# Mutations in a minibinder against a transposase domain

The binder, a 92-residue miniprotein, covered a surface of helices and adjoining loops on a Verrucomicrobiota bacterium's transposase IS111A/IS1328/IS1533 N-terminal domain-containing protein. All structures and outcomes here were computed predictions, not laboratory measurements.

Target sequence: MKIVHPFDLLIGLDRSDRKADLHLIDTRNGQHRSLVIDTAPEALWEFLLQLRQQHPETKVALCLEQPAGHLISFLESYDWITLYPH

Starting binder: DEEIERLIQRVVERALAQVGLPISDLRLVAALPNSNSRRPDRFYDLLFQTASGKKLLVNVRIRRDKDGRLVAAAAIFTRSDDFHPVVRLSAD

A model of the two together, with the target as the first chain:
């Protein structure tokens, strides 16, 4: 018997000097989506606000490809995201 | 709540000072509660802009410790990967 996934959406975030790569996996249908956002803090902030608006009941897991203390501290404030800082 | 607002101001000023940016040199561009939180913690995102146009996002977490005191933590998120330590203060 397979345990039901605890998360509906898996997000991989890989942030560099020039861009932030996001890879999204919807666990309900297996679909993948990739996008690039700017590294400015308002860009990630706006992405998260839009994500919450689009998916208000969705259980989200986010994995950081390279942990950064300030990014971890920022993301921890979103209690609707389970953070995996790798 | 006036106590919470004062604590937010104090912790933000302290965090900005650690990176050499007095709050008087910054313009607050946006301030939003960052909470659909299921817990009593309160979160705030404050976006500041320098005179040169650089943006800094200060994330503030307000909670109560085991003794019931208000505690604030502030983290600065910028475009740079530079380390920005988390600053913590309590209301006293």
């Amino acid at each position: 018997m397979k345990i039901v996934h605890p998360f509906d959406l898996l997000i991989g975030l890989d942030r560099s000097d020039r861009k932030a790569d996001l890879h999204l996996i919807d666990t309900r249908n297996g679909q993948h989506r990739s996008l690039v956002i700017d590294t400015a803090p308002e860009a990630l902030w706006e992405f998260l606000l839009q994500l919450r608006q689009q998916h208000p009941e969705t259980k989200v897991a986010l994995c950081l490809e390279q942990p950064a203390g300030h990014l971890i501290s920022f993301l921890e404030s979103y209690d609707w995201i389970t953070l995996y800082p790798h | 709540d006036e106590e919470i607002e004062r604590l937010i101001q104090r912790v933000v000023e302290r965090a900005l000072a650690q990176v050499g940016l007095p709050i008087s040199d910054l313009r607050l561009v946006a301030a939003l509660p960052n909470s659909n939180s299921r817990r009593p913690d309160r979160f705030y995102d404050l976006l500041f802009q320098t005179a040169s146009g650089k943006k800094l996002l200060v994330n503030v977490r307000i909670r109560r410790d085991k003794d019931g005191r208000l505690v604030a933590a502030a983290a600065i998120f910028t475009r740079s990967d530079d380390f920005h330590p988390v600053v913590r203060l309590s209301a006293d």

Initially, the binder's strands lay across target Trp45, Phe74, Ser77 and Tyr78, while its loops reached target Asp38 and Asp79. Each variant was compared with the parent sequence, the best design up to that point.

## Asn34 to Arg

The Asn34 to Arg variant gained predicted affinity and was carried forward. On the binder's first strand, asparagine had rested against target Tyr78. Arginine kept that contact and added hydrogen bonds to target Ser77, including its backbone, probably helped by its longer reach. The pose also shifted, bringing binder Asn36 into contact and breaking binder Lys55's salt bridge with target Glu42.

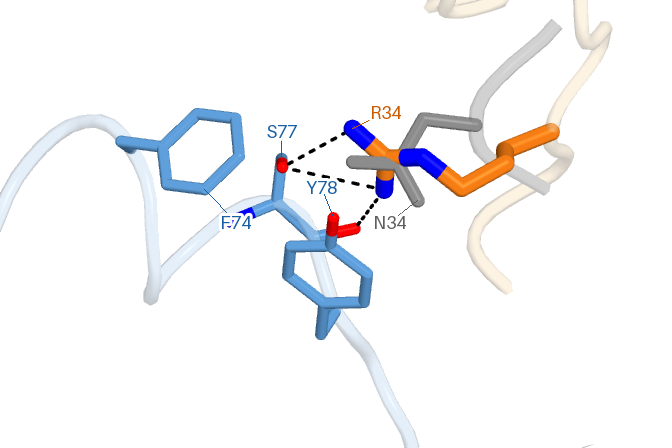
Asn34 to Arg beside target Phe74, Ser77 and Tyr78, with the old side chain gray, the new one orange and target residues blue. Dashes in these pictures mark polar contacts in a single prediction; the text follows the consensus of the predictions, so the two can differ.

## Arg79 to Leu

The model suggested that Arg79 to Leu left affinity far lower, and the mutation was discarded. This binder loop arginine had formed a salt bridge with target Asp38. The variant had no reliable pose, plausibly because leucine could not pair with the acid.

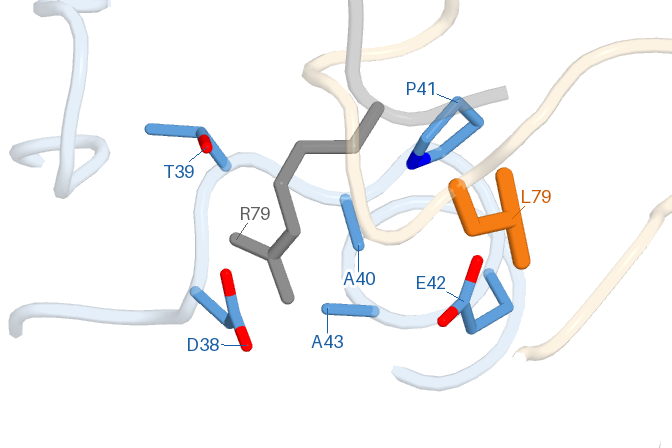
Arg79 to Leu, overlaid on the parent pose, near target Asp38, Ala40 and Glu42.

## Arg38 to Leu and Leu57 to Glu

Relative to the parent sequence, Arg38 to Leu with Leu57 to Glu seemed to strongly disfavor complex formation in the prediction, and both were dropped. Binder Arg38, in a loop, had hydrogen-bonded to the target backbone at Tyr78, Asp79 and Ile81. Leu57, on the third strand, had lain against target Trp45 and Phe74. Removing the hydrogen-bond donor or placing a charge against aromatic rings could each explain why no dependable pose emerged.

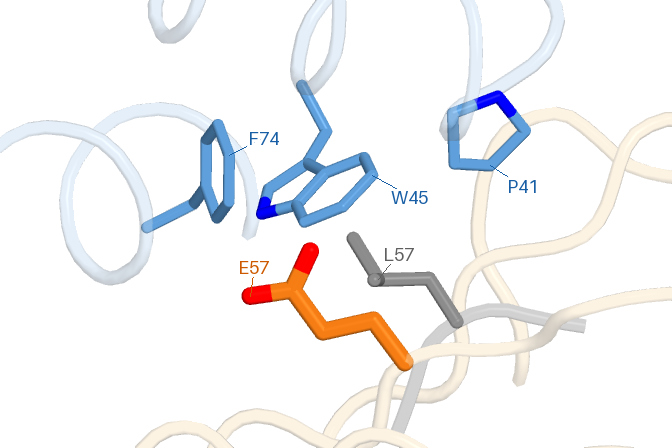
Leu57 to Glu near target Pro41, Trp45 and Phe74.

## Arg39 to Asn and Phe83 to Met

Carrying Arg39 to Asn and Phe83 to Met, the binder was predicted to attach far less firmly, so neither was kept. In the binder's loops, Arg39 had formed a salt bridge with target Glu76, and Phe83 had leaned on target His70. The variant's placement was uncertain, and the lost charge could not be separated from the lost ring.

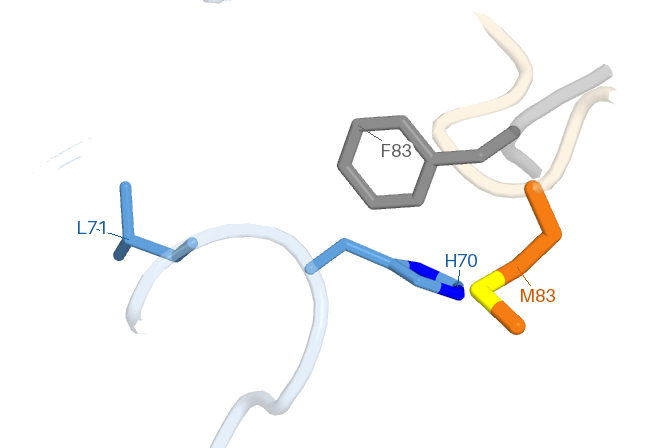
Phe83 to Met, overlaid on the parent pose, near target His70 and Leu71.

## Asn59 to Arg

Checked in silico, Asn59 to Arg looked like an upgrade and entered the parent sequence. The third-strand asparagine had by then no consistent target contact. Arginine hydrogen-bonded to the backbone of target Phe74 and to Ser77 and Tyr78, suggesting that it spanned a gap asparagine could not. Binder Arg79 also gained a salt bridge with target Glu42.

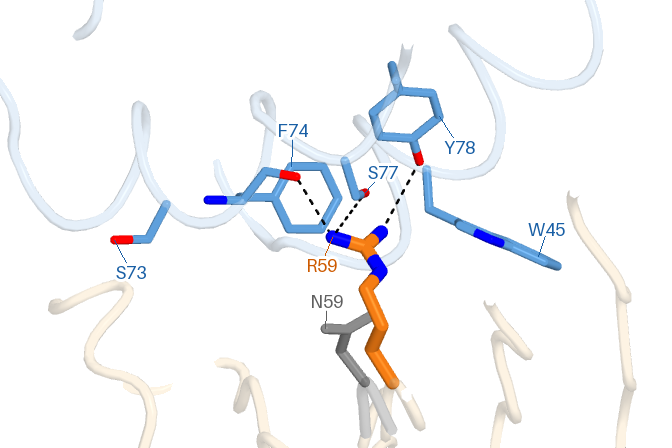
Asn59 to Arg near target Phe74, Ser77 and Tyr78.

## Ser37 to Arg

Ser37 to Arg brought no appreciable change in predicted binding and was set aside. The binder's loop serine had hydrogen-bonded to target Asp79 through both backbone and side chain. Arginine kept the backbone bond and lay against Asp79, but its positive charge approached target Arg52, perhaps offsetting any benefit.

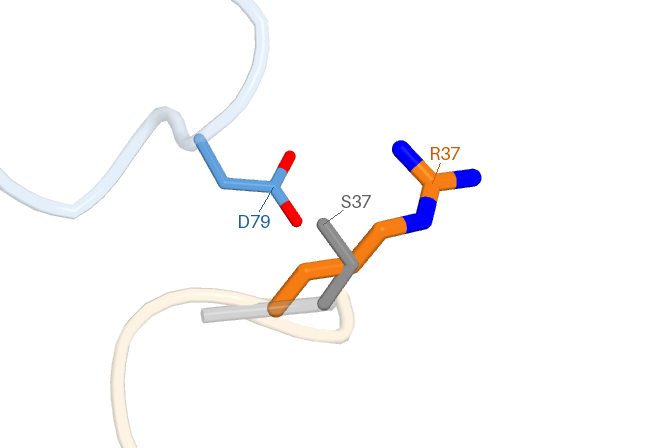
Ser37 to Arg beside target Asp79.

## Lys55 to Leu, Arg59 to Met and His84 to Leu

The variant combining Lys55 to Leu, Arg59 to Met and His84 to Leu lost much of its predicted affinity and was rejected. Binder Lys55, on the third strand, had contacted target Glu42, and loop residue His84 had hydrogen-bonded to target His70. No credible pose was found. Methionine could not reproduce binder Arg59's hydrogen bonds, a likely contributor, although all three mutations removed polar groups.

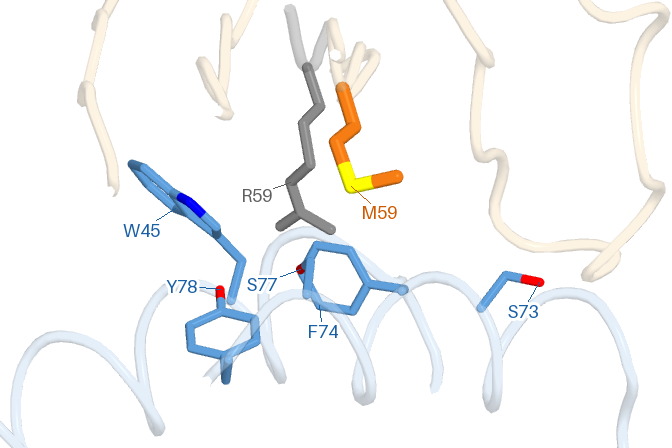
Arg59 to Met near target Phe74, Ser77 and Tyr78.

## Ser37 to Pro

The model suggested that Ser37 to Pro lowered affinity sharply, and serine stayed. Proline still touched target Asp79 but made no hydrogen bonds to it, and binder Asn36 and Arg38 lost contacts too. Unlike serine and arginine, proline lacks a backbone NH and restricts the chain, which probably disturbed this loop.

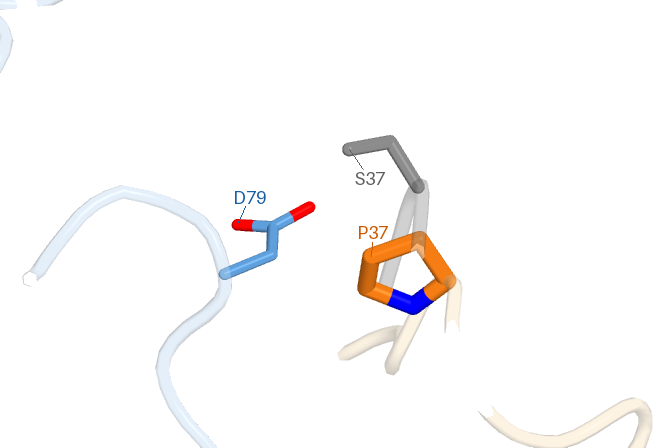
Ser37 to Pro beside target Asp79.

## Leu32 to Glu and His84 to Glu

Relative to the parent sequence, Leu32 to Glu with His84 to Glu appeared to favor the modelled complex, and both were retained. On the first strand, binder Glu32 preserved leucine's packing against target Trp45 and Leu49 and added a hydrogen bond to Trp45, whose ring NH suits a carboxylate. Binder Glu84 stayed against target His70 without histidine's hydrogen bond. The Trp45 bond was a plausible source of the gain, but neither mutation was tested alone.

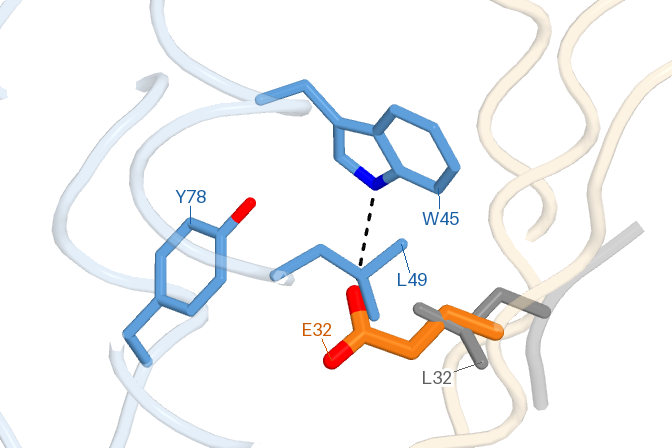
Leu32 to Glu near target Trp45, Leu49 and Tyr78.

## Ala30 to Lys, Ser37 to Arg and Phe43 to Ile

With Ala30 to Lys, Ser37 to Arg and Phe43 to Ile, the binder was expected to attach more firmly, and all three were carried forward. On the first strand, binder Lys30 kept alanine's contact with target Trp45, reached Leu49 and formed a salt bridge with Glu46, which binder Lys55 relinquished. Binder Arg37 now formed a salt bridge with target Asp79, though still near Arg52. Second-strand Ile43 contacted target Ser77 as phenylalanine had. Arg37 alone had been neutral in an earlier parent, so the gain may have required the other mutations or the new background.

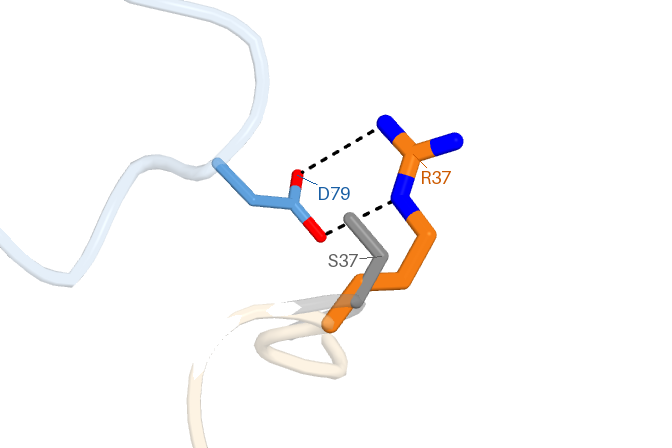
Ser37 to Arg next to target Asp79.

## Ala31 to Ser and Asp81 to Ser

Assessed in silico, Ala31 to Ser with Asp81 to Ser looked like an improvement and became the parent sequence. First-strand Ser31 only grazed target Trp45, where alanine had made no lasting contact. In the binder loop, Ser81 gave up aspartate's backbone hydrogen bond to target Arg15, while binder Arg59 lost its bond to target Ser77. These contacts did not explain the gain, although binder Asp81 had earlier sat near target Asp17, so repulsion may have eased.

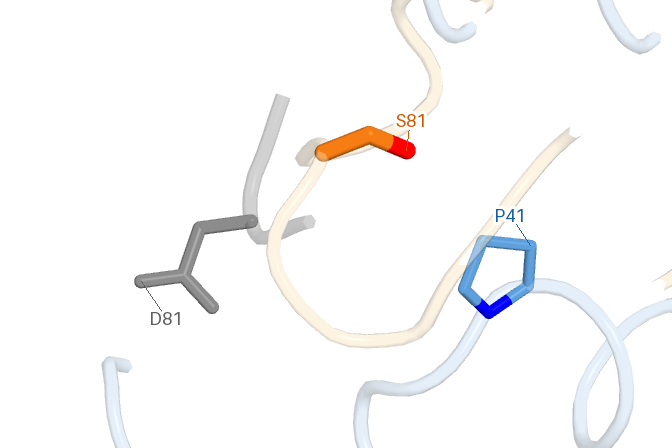
Asp81 to Ser near target Pro41, with the parent binder overlaid on the new pose.

## Ser35 to Pro and Asp92 to Ser

Ser35 to Pro with Asp92 to Ser produced essentially no change in predicted binding and was not adopted. First-strand Ser35 had brushed target Asp79, and proline brushed Asp79 and Ser77. The binder's terminal residue 92 made no stable contact in either form. Both positions seemed peripheral.

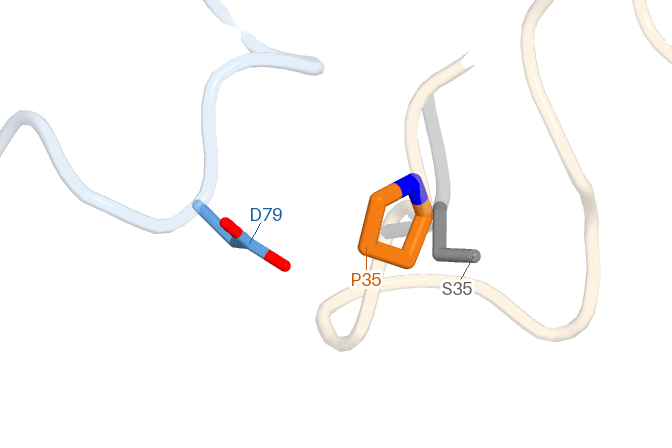
Ser35 to Pro beside target Asp79.

## Glu84 to Arg

The Glu84 to Arg variant roughly matched the parent sequence in predicted affinity, so glutamate remained. Arginine kept the binder loop's contact with target His70 and added a hydrogen bond to it. Tolerance of this reversal suggested that the sign of the charge mattered little here.

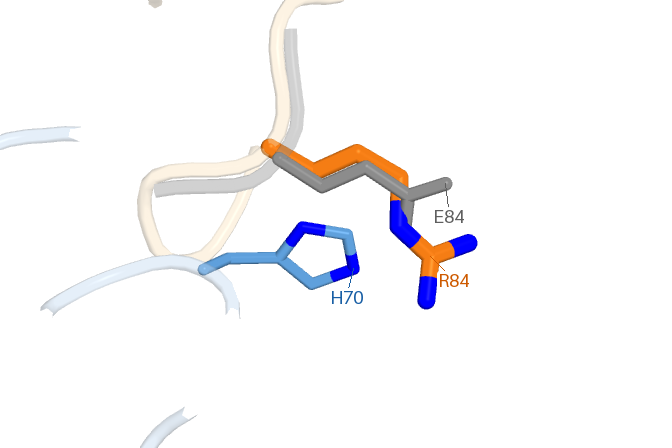
Glu84 to Arg beside target His70.

## Gln18 to Glu

The model suggested that Gln18 to Glu left affinity about where it was, and the mutation was not kept. Neither residue, on the binder's first helix, engaged the target, so the added charge presumably had nothing to act on.

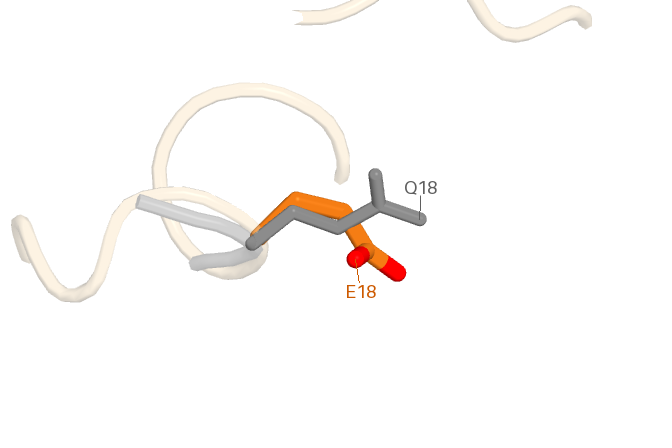
Gln18 to Glu, with no target residue close enough to be drawn.

## Ser35 to Pro and Arg38 to Lys

Relative to the parent sequence, Ser35 to Pro with Arg38 to Lys seemed to leave predicted complex formation unaffected, and neither was retained. Proline again made only glancing contact. Binder Lys38 traded arginine's hydrogen bonds to the target backbone for a salt bridge with target Glu76. Binder Arg37 lost its bonds to target Asp79 but paired backbone to backbone with Ser77. The new interactions apparently compensated for the old.

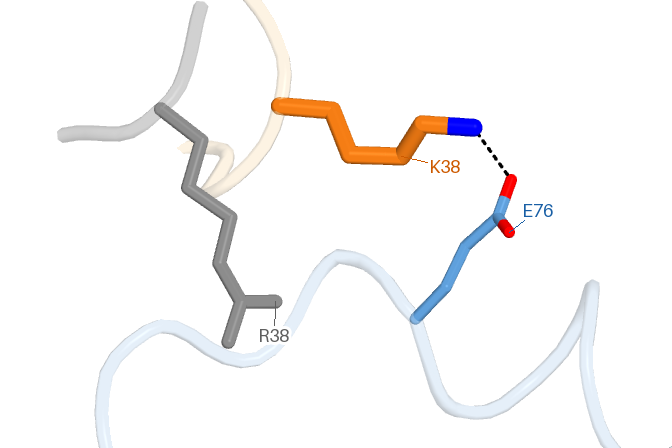
Arg38 to Lys near target Glu76, with the parent binder overlaid on the new pose.

## Asn36 to Trp, Asp45 to Trp and Phe77 to Tyr

Carrying Asn36 to Trp, Asp45 to Trp and Phe77 to Tyr, the binder was predicted to attach about as firmly, and the parent sequence stood. On the first strand, binder Trp36 left asparagine's partner, target Ser77, for Arg52, Gln53 and Pro56. The second-strand tryptophan lost aspartate's hydrogen bond to target Trp45 but spread across Trp45, Phe74, Ser77 and Tyr78. Fourth-strand Tyr77 met target Pro41 and Phe74 as phenylalanine had. Binder Arg34 lost its Ser77 and Tyr78 contacts, which may have cancelled the added packing.

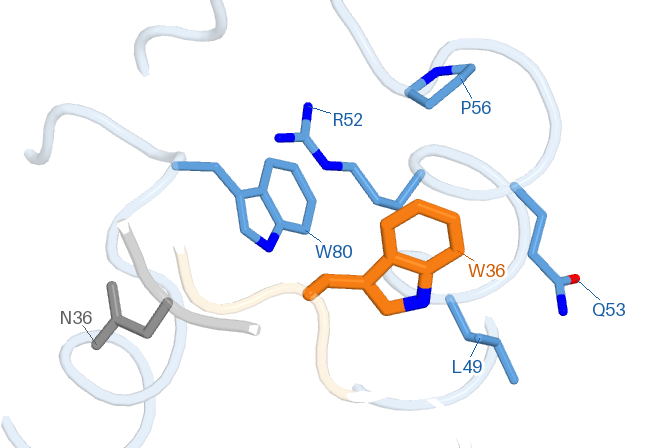
Asn36 to Trp near target Arg52, Gln53 and Pro56, with the parent binder overlaid on the new pose.

## The resulting design

The best design was the variant that introduced Ser31 and Ser81, which also carried Lys30, Glu32, Arg34, Arg37, Ile43, Arg59 and Glu84. Its interface was confidently modelled, and its predicted binding far exceeded that of the starting binder.

Final binder: DEEIERLIQRVVERALAQVGLPISDLRLVKSEPRSNRRRPDRIYDLLFQTASGKKLLVRVRIRRDKDGRLVAAAAIFTRSSDFEPVVRLSAD

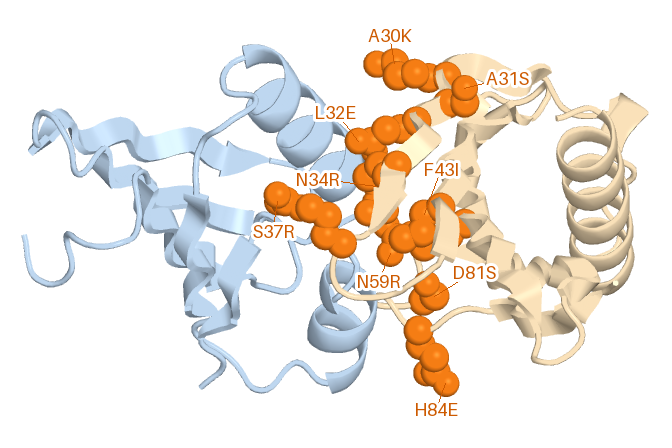
The final complex, with the target pale blue, the binder pale orange and side chains differing from the start as orange spheres.

## What the predictions favored

The predictions favored nonpolar packing surrounded by long polar side chains. Binder Leu47, Leu57 and Phe77 covered the patch around target Pro41, Trp45 and Phe74, and binder Phe83 settled among target Pro41, Leu44, His70, Leu71 and Phe74. Binder Glu32 and Asp45 hydrogen-bonded to target Trp45, with Lys30 pairing with target Glu46 alongside.

The clearest individual gains came from arginines at binder positions 34 and 59, which reached the target's Phe74 to Tyr78 segment. Arginine at binder position 79, facing target Asp38, was strongly preferred to leucine, while position 38 accommodated arginine or lysine. Binder positions 18, 35, 84 and 92 tolerated substitution.

The predictions argued against proline at binder position 37 and against replacing interface arginines with nonpolar residues. Glutamate at 57 and the paired mutations at 39 and 83 also warranted caution, though none was tested alone. Adding aromatic bulk brought no net predicted benefit.